User: The target is a DUF1203 domain-containing protein from Hoeflea: MHIRFEPMDTATATHLRNGGLDSNGNPPEQKISDGNGVPCRVCMKMVGKGEPYLVAGWRPFSATHAYAETGPVFLHAHDCTAGPVPSGTLPEFLESPDYILRGYDADERIVYGTGGVIKLEDIQARMEELLSQPGVEAVHIRSSRNNCYHCKAVRAD

The starting design is a 79-residue minibinder: QSAREELDEIQDEFYRAFDLFMQSRGNSDAADEFRNLTARLLARLDRLLGDPGISPEDRRKARFKRRMLEQMLAIVESS

In silico complex, binder last:
Amino acid sequence: MHIRFEPMDTATATHLRNGGLDSNGNPPEQKISDGNGVPCRVCMKMVGKGEPYLVAGWRPFSATHAYAETGPVFLHAHDCTAGPVPSGTLPEFLESPDYILRGYDADERIVYGTGGVIKLEDIQARMEELLSQPGVEAVHIRSSRNNCYHCKAVRAD
Amino acid sequence: QSAREELDEIQDEFYRAFDLFMQSRGNSDAADEFRNLTARLLARLDRLLGDPGISPEDRRKARFKRRMLEQMLAIVESS
């Protein structure tokens, strides 16, 4: 199975980088990285020491409804580019020992029974299992400690 | 030129400012170029903020850009 990881879209990133209001109606917070724990949702890599970045509330869903969580995300304040993620590997910013994975249906609602805390070495197999289930259209990957959204995985055609 | 268009042009130059800022930590020429660019961008932003016709949204964007430049400049000046 080919899996595609979807980063934050260019329009959202550009909007936030220009000081547009985030999903909570606030301008992004502006910071300079000390090199510790700043995963960028645009390039799916870590923000390096000394690099400017933004903190924003983001709803990574097409609409507002009960399952459409908004939460904190980080992104480079400057332009950055996601490189390809080689088949069978994970985006670089997934450095934690485990993550929350959840399956979502075509209406962007949680498919109950799919959620769990998954060890890093097991994420690839669990994603393939979930994306093979009827009714699961996407898998969200989130921080297990703080629930921060990282990225979405879908079947690549 | 509208305030929105001026802010967009400033944002394009902002990407150069980020690049110079990141290079400045070991390159005095990059630090000098950063200070010069930042001074020009801050002057443009201050003119926009002094315009009584600026919309609340564009005022917020101008303040946002000014704050980022001021943070970076403070770091460069303390080096």

How does it sit?

Model: All structures and outcomes here are computed, not measured. The binder's first helix lays Y15, F18, F21 and M22 across a target surface including I32, P52, H78 and D79. Its third helix sets F64 against target N18, G19, P28 and Q30, with K65 and M68 nearby.

User: Binder F64 also hydrogen-bonds to target Q30 through its backbone. Predict the effect of F64->W on complex formation.

Model: It is predicted to be favoured, and this becomes the running best. W64 keeps the old contacts, adds target R17 and L54, and hydrogen-bonds to the P28 backbone. The larger ring probably fills the site better, and its NH offers a donor that phenylalanine lacks.

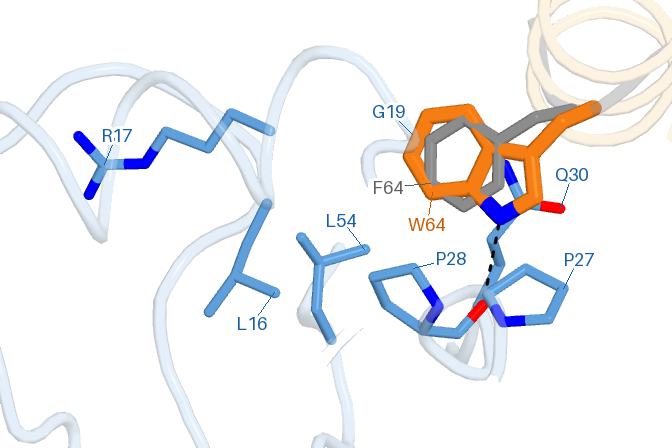
F64->W near target R17, P28, Q30 and L54, with the old side chain gray, the new one orange and target residues blue. The close-ups each come from a single predicted structure, whose polar contacts are dashed; the discussion ignores those that don't recur across predictions.

User: Binder F18 rests on target P52, A77 and H78. Classify binding after F18->I.

Model: Essentially unchanged in the prediction, so the running best stays. Isoleucine reaches the same three residues, suggesting that aromaticity is optional here.

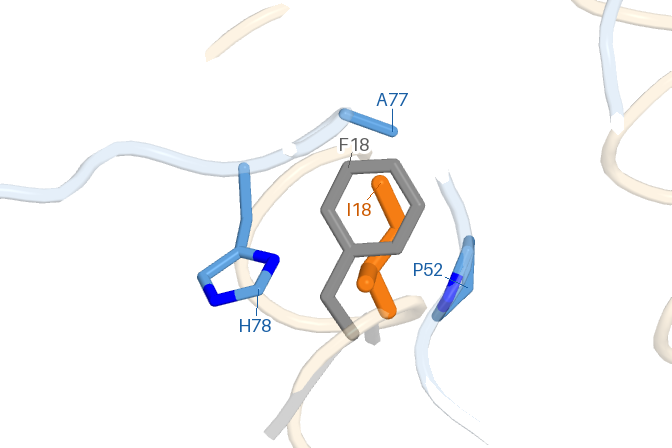
F18->I beside target P52, A77 and H78.

User: Binder R67 only grazes target Q30. Characterise the effect of R67->W.

Model: Strongly unfavourable: predicted binding suffers badly. W67 also just grazes Q30, while binder W64 loses its packing and hydrogen bond there, and M68 and Q71 gain bonds to it. The bulky ring may shift how the helix sits.

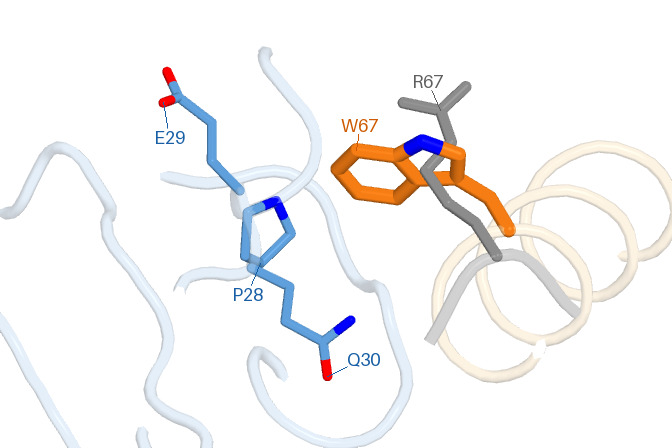
R67->W near target P28, E29 and Q30.

User: Binder M22 touches target E51, P52 and H78. Does binding survive M22->L intact?

Model: Yes, it is predicted to stay about level, leaving the running best in place. Leucine keeps E51 and H78, so the lost P52 contact seems dispensable.

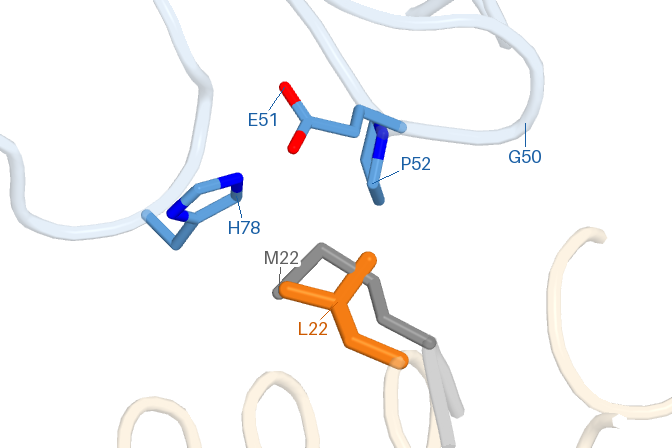
M22->L beside target E51, P52 and H78.

User: Binder K61 lies against target G19, and I75 against I32. If the running best acquires M22->L + K61->Q + I75->V, which way would binding move?

Model: Probably nowhere; the prediction stays flat and nothing is kept. L22 again misses target P52, Q61 skims N18 and G19, and V75 hardly reaches I32, which binder F21 also leaves. These contacts look peripheral.

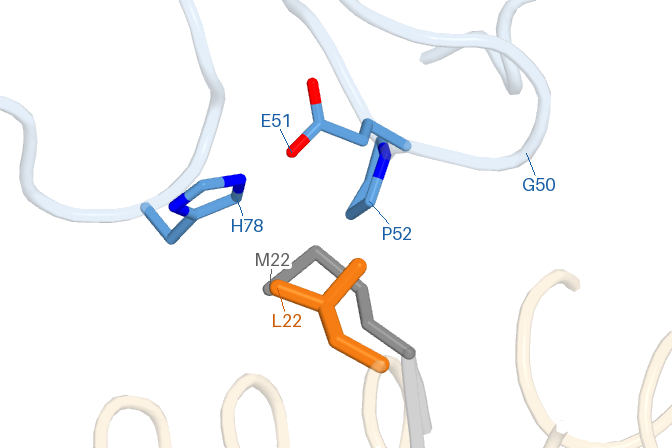
M22->L, one of this step's substitutions, near target E51, P52 and H78.

User: Binder F18 and M22 share target P52 and H78, and W64 bonds to the P28 backbone. Predict the outcome of F18->I + M22->F + W64->F.

Model: Complex formation is predicted to be heavily disfavoured. I18 keeps its contacts, F22 retains only target E51, and F64 loses R17 and the P28 bond. Undoing the earlier tryptophan gain probably contributes, though F22 may too.

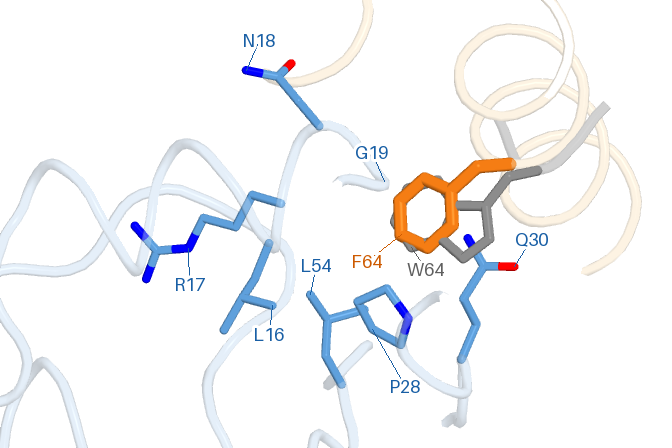
W64->F near target R17, P28, Q30 and L54.

User: Binder F21 covers target I32 and P52, next to M22, while R60 touches L21 and bonds to the G19 backbone. Classify binding after F21->W + M22->Y + R60->T.

Model: Sharply decreased, by prediction. W21 trades target I32 for G50 and E51, Y22 only brushes E51, and T60 loses both arginine contacts, scarcely reaching P27. Both helices give up contacts, so no single substitution can be blamed.

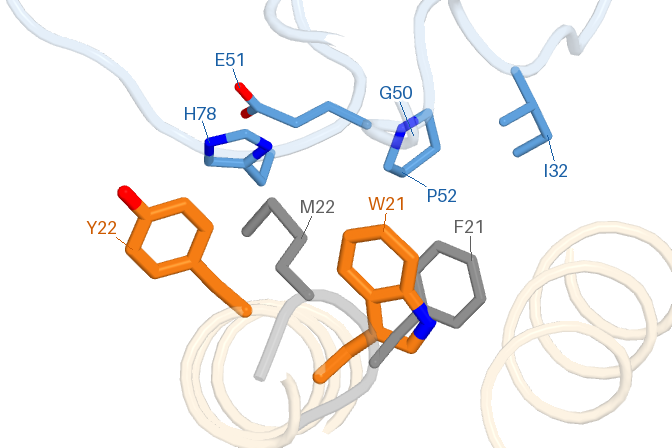
F21->W + M22->Y near target I32, G50, E51, P52 and H78.

User: Back at binder R67, on the edge of target Q30, characterise R67->S.

Model: Neutral: predicted binding hardly moves, and arginine stays. Serine also touches Q30 lightly. Tryptophan's penalty therefore probably comes from its bulk rather than the lost charge.

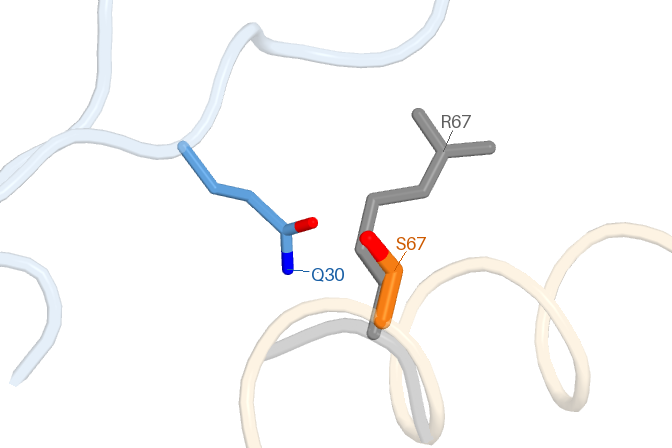
R67->S beside target Q30.

User: Binder R25 brushes target G50, W64 spans R17 to L54, and K65 bonds to N18. Does binding survive R25->K + W64->Y + K65->P?

Model: No, it is predicted to weaken greatly. No reliable bound arrangement emerges, so contacts cannot explain it. Proline may distort the third helix, and tyrosine may replace tryptophan poorly, but neither is isolated.

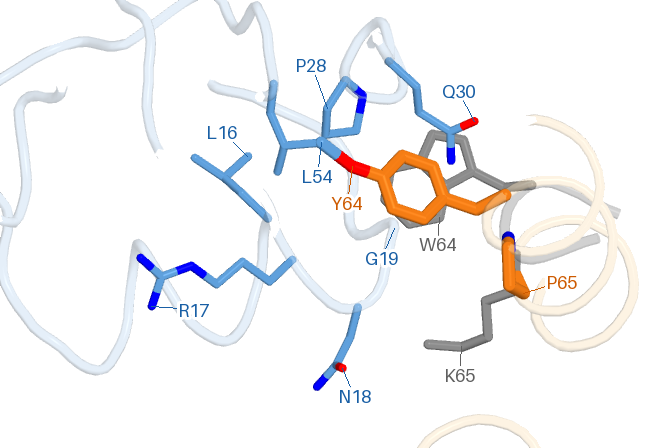
W64->Y + K65->P with target R17, N18, P28 and Q30.

User: Binder Y15 rests on target H78 and D79, M68 on Q30 and P52, and Q71 bonds to the Q30 backbone. Where would Y15->K + M68->L + Q71->I move binding?

Model: Upward, the prediction says, and all three enter the running best. K15 forms a salt bridge with target D79, L68 keeps Q30, and I71 meets I32, although binder residues 22 and 68 lose P52. Charge pairing and hydrophobic contact could both help; their shares are unknown.

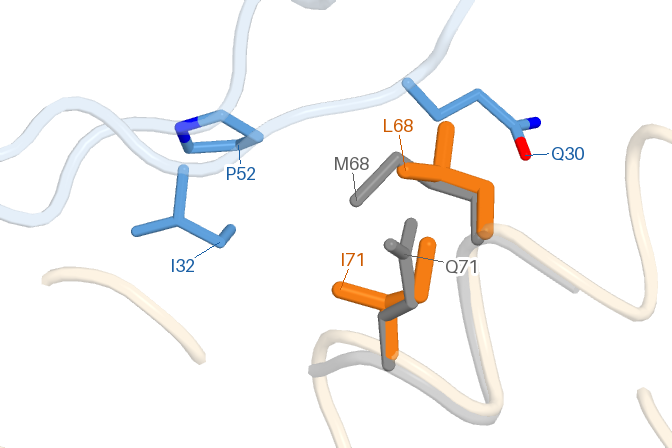
M68->L + Q71->I near target Q30, I32 and P52.

User: Binder Q11 touches target N18 and bonds to the R17 backbone, R60 holds G19 and L21, and L68 meets Q30. Predict the outcome of Q11->L + R60->Y + L68->Y.

Model: Complex formation is predicted to be strongly disfavoured. Y60 keeps the target G19 bond, and Y68 reaches P52, L54, A77 and the K31 and Y53 backbones. However, L11 loses its bond, binder K65 swaps its N18 bonds for one to R17, and I71 leaves I32. The added contacts apparently fail to offset this rearrangement.

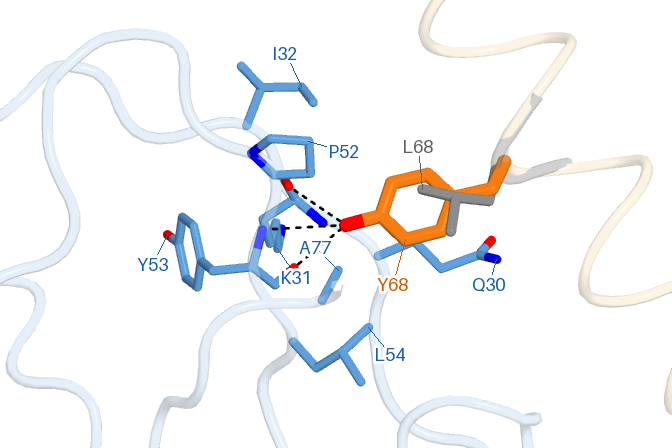
L68->Y among target Q30, K31, P52, Y53, L54 and A77.

User: Binder F18 still sits on target P52, A77 and H78. Classify binding after F18->L.

Model: Predicted to be about unchanged, so F18 stays. Leucine keeps A77 and H78 but misses P52. Elsewhere, binder R25 pairs with target E51, while Q11 loses its bond and F21 leaves I32. Again, an aliphatic side chain seems sufficient.

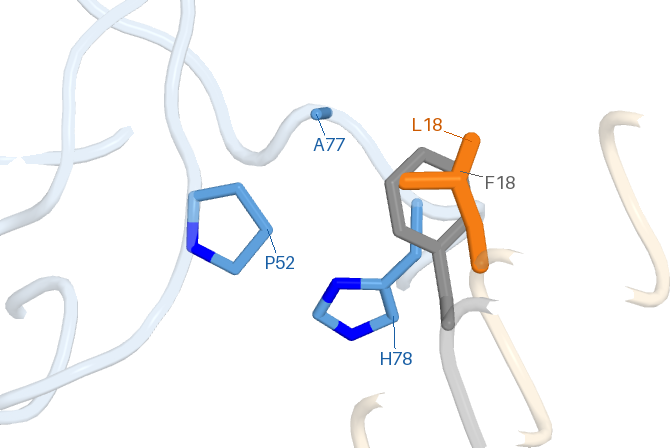
F18->L beside target P52, A77 and H78.

User: Binder F21 and I71 both touch target I32, and L68 touches Q30. Characterise F21->S + L68->F + I71->L.

Model: Very unfavourable for predicted binding. S21 makes no lasting contact, and binder M22 loses target H78, although F68 adds P52 and A77, and L71 adds Q30 and K31. Lost hydrophobic cover at 21 or crowding at 68 could be responsible.

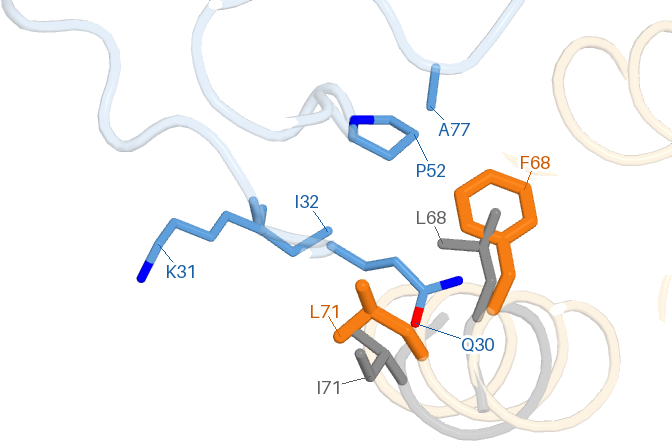
L68->F + I71->L near target Q30, K31, I32, P52 and A77.

User: Binder I75 now only skims target I32. Does binding survive I75->Y intact?

Model: Yes, it is predicted to hold about steady, and the running best stands. Tyrosine lies against I32 and G50 without evident benefit, perhaps because this is the interface's rim.

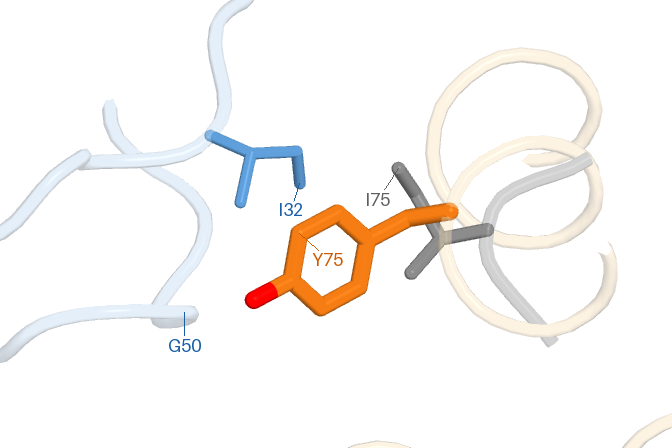
I75->Y beside target I32 and G50.

User: Binder W64 touches target R17, N18, G19, P28, Q30 and L54. Which way would W64->A move binding?

Model: Steeply downward, by prediction, with no dependable docked arrangement. A methyl group can replace neither the ring's surface nor its hydrogen bond, which suggests W64 anchors the complex.

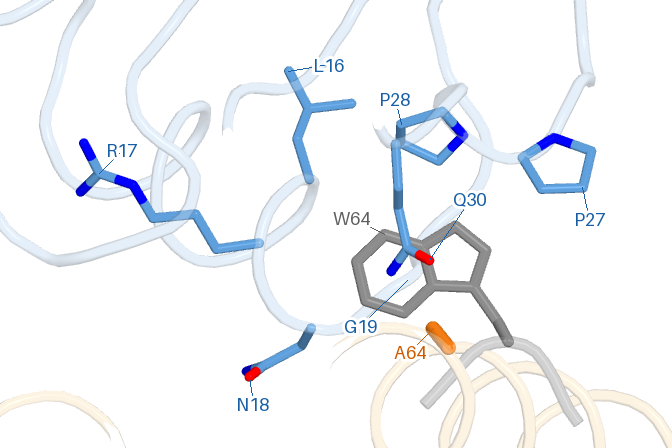
W64->A with target R17, N18, G19, P28 and Q30.

User: Binder F18 meets target P52, A77 and H78, M22 meets E51 and H78, and R67 meets Q30. Predict the outcome of F18->L + M22->L + R67->S.

Model: Complex formation is predicted to be largely unaffected, so none is kept. Both leucines preserve those contacts, and S67 hydrogen-bonds to target Q30. Each was tolerated alone, and they appear compatible.

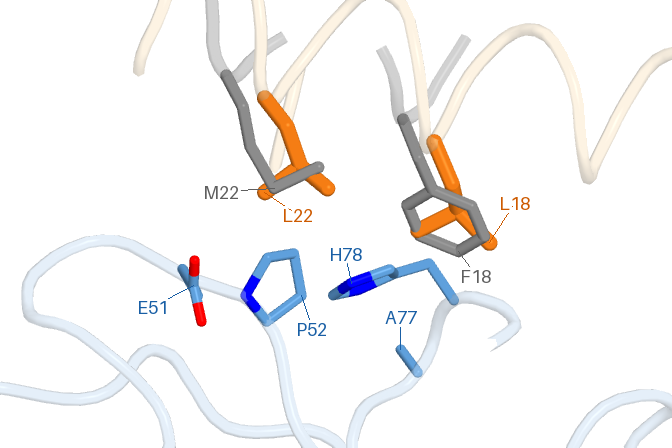
F18->L + M22->L near target E51, P52, A77 and H78.

User: Which design comes out best, and what does this target want?

Model: The best carries Y15->K + F64->W + M68->L + Q71->I, with a confidently modelled interface and far better predicted binding than the start: QSAREELDEIQDEFKRAFDLFMQSRGNSDAADEFRNLTARLLARLDRLLGDPGISPEDRRKARWKRRLLEIMLAIVESS

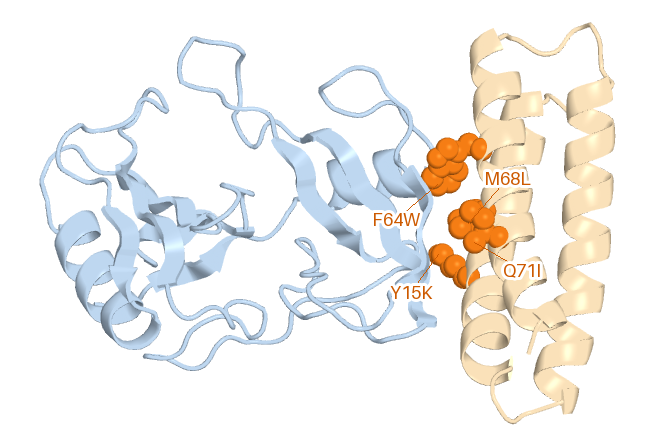
The final complex, with the target pale blue, the binder pale orange and side chains that differ from the start as orange spheres.

Above all, the predictions favour tryptophan at binder position 64, covering target R17 to G19, Q30 and L54 and bonding to the P28 backbone. Around it, binder Q11, R60 and K65 supply hydrogen bonds to the target's R17 to G19 stretch. As a set, the predictions also favour lysine at 15 facing target D79, leucine at 68 on Q30, and isoleucine at 71 on I32.

Binder F21 covers target I32 and P52. Position 18 accepts phenylalanine, isoleucine or leucine, 22 accepts methionine or leucine, and 75 is permissive.

The clearest things to avoid are shrinking 64 and placing tryptophan at 67. Aromatics at 22 or 68, proline at 65, and replacements for Q11, F21 or R60 appear only in combinations predicted to bind much worse, so they remain suspect without being individually implicated.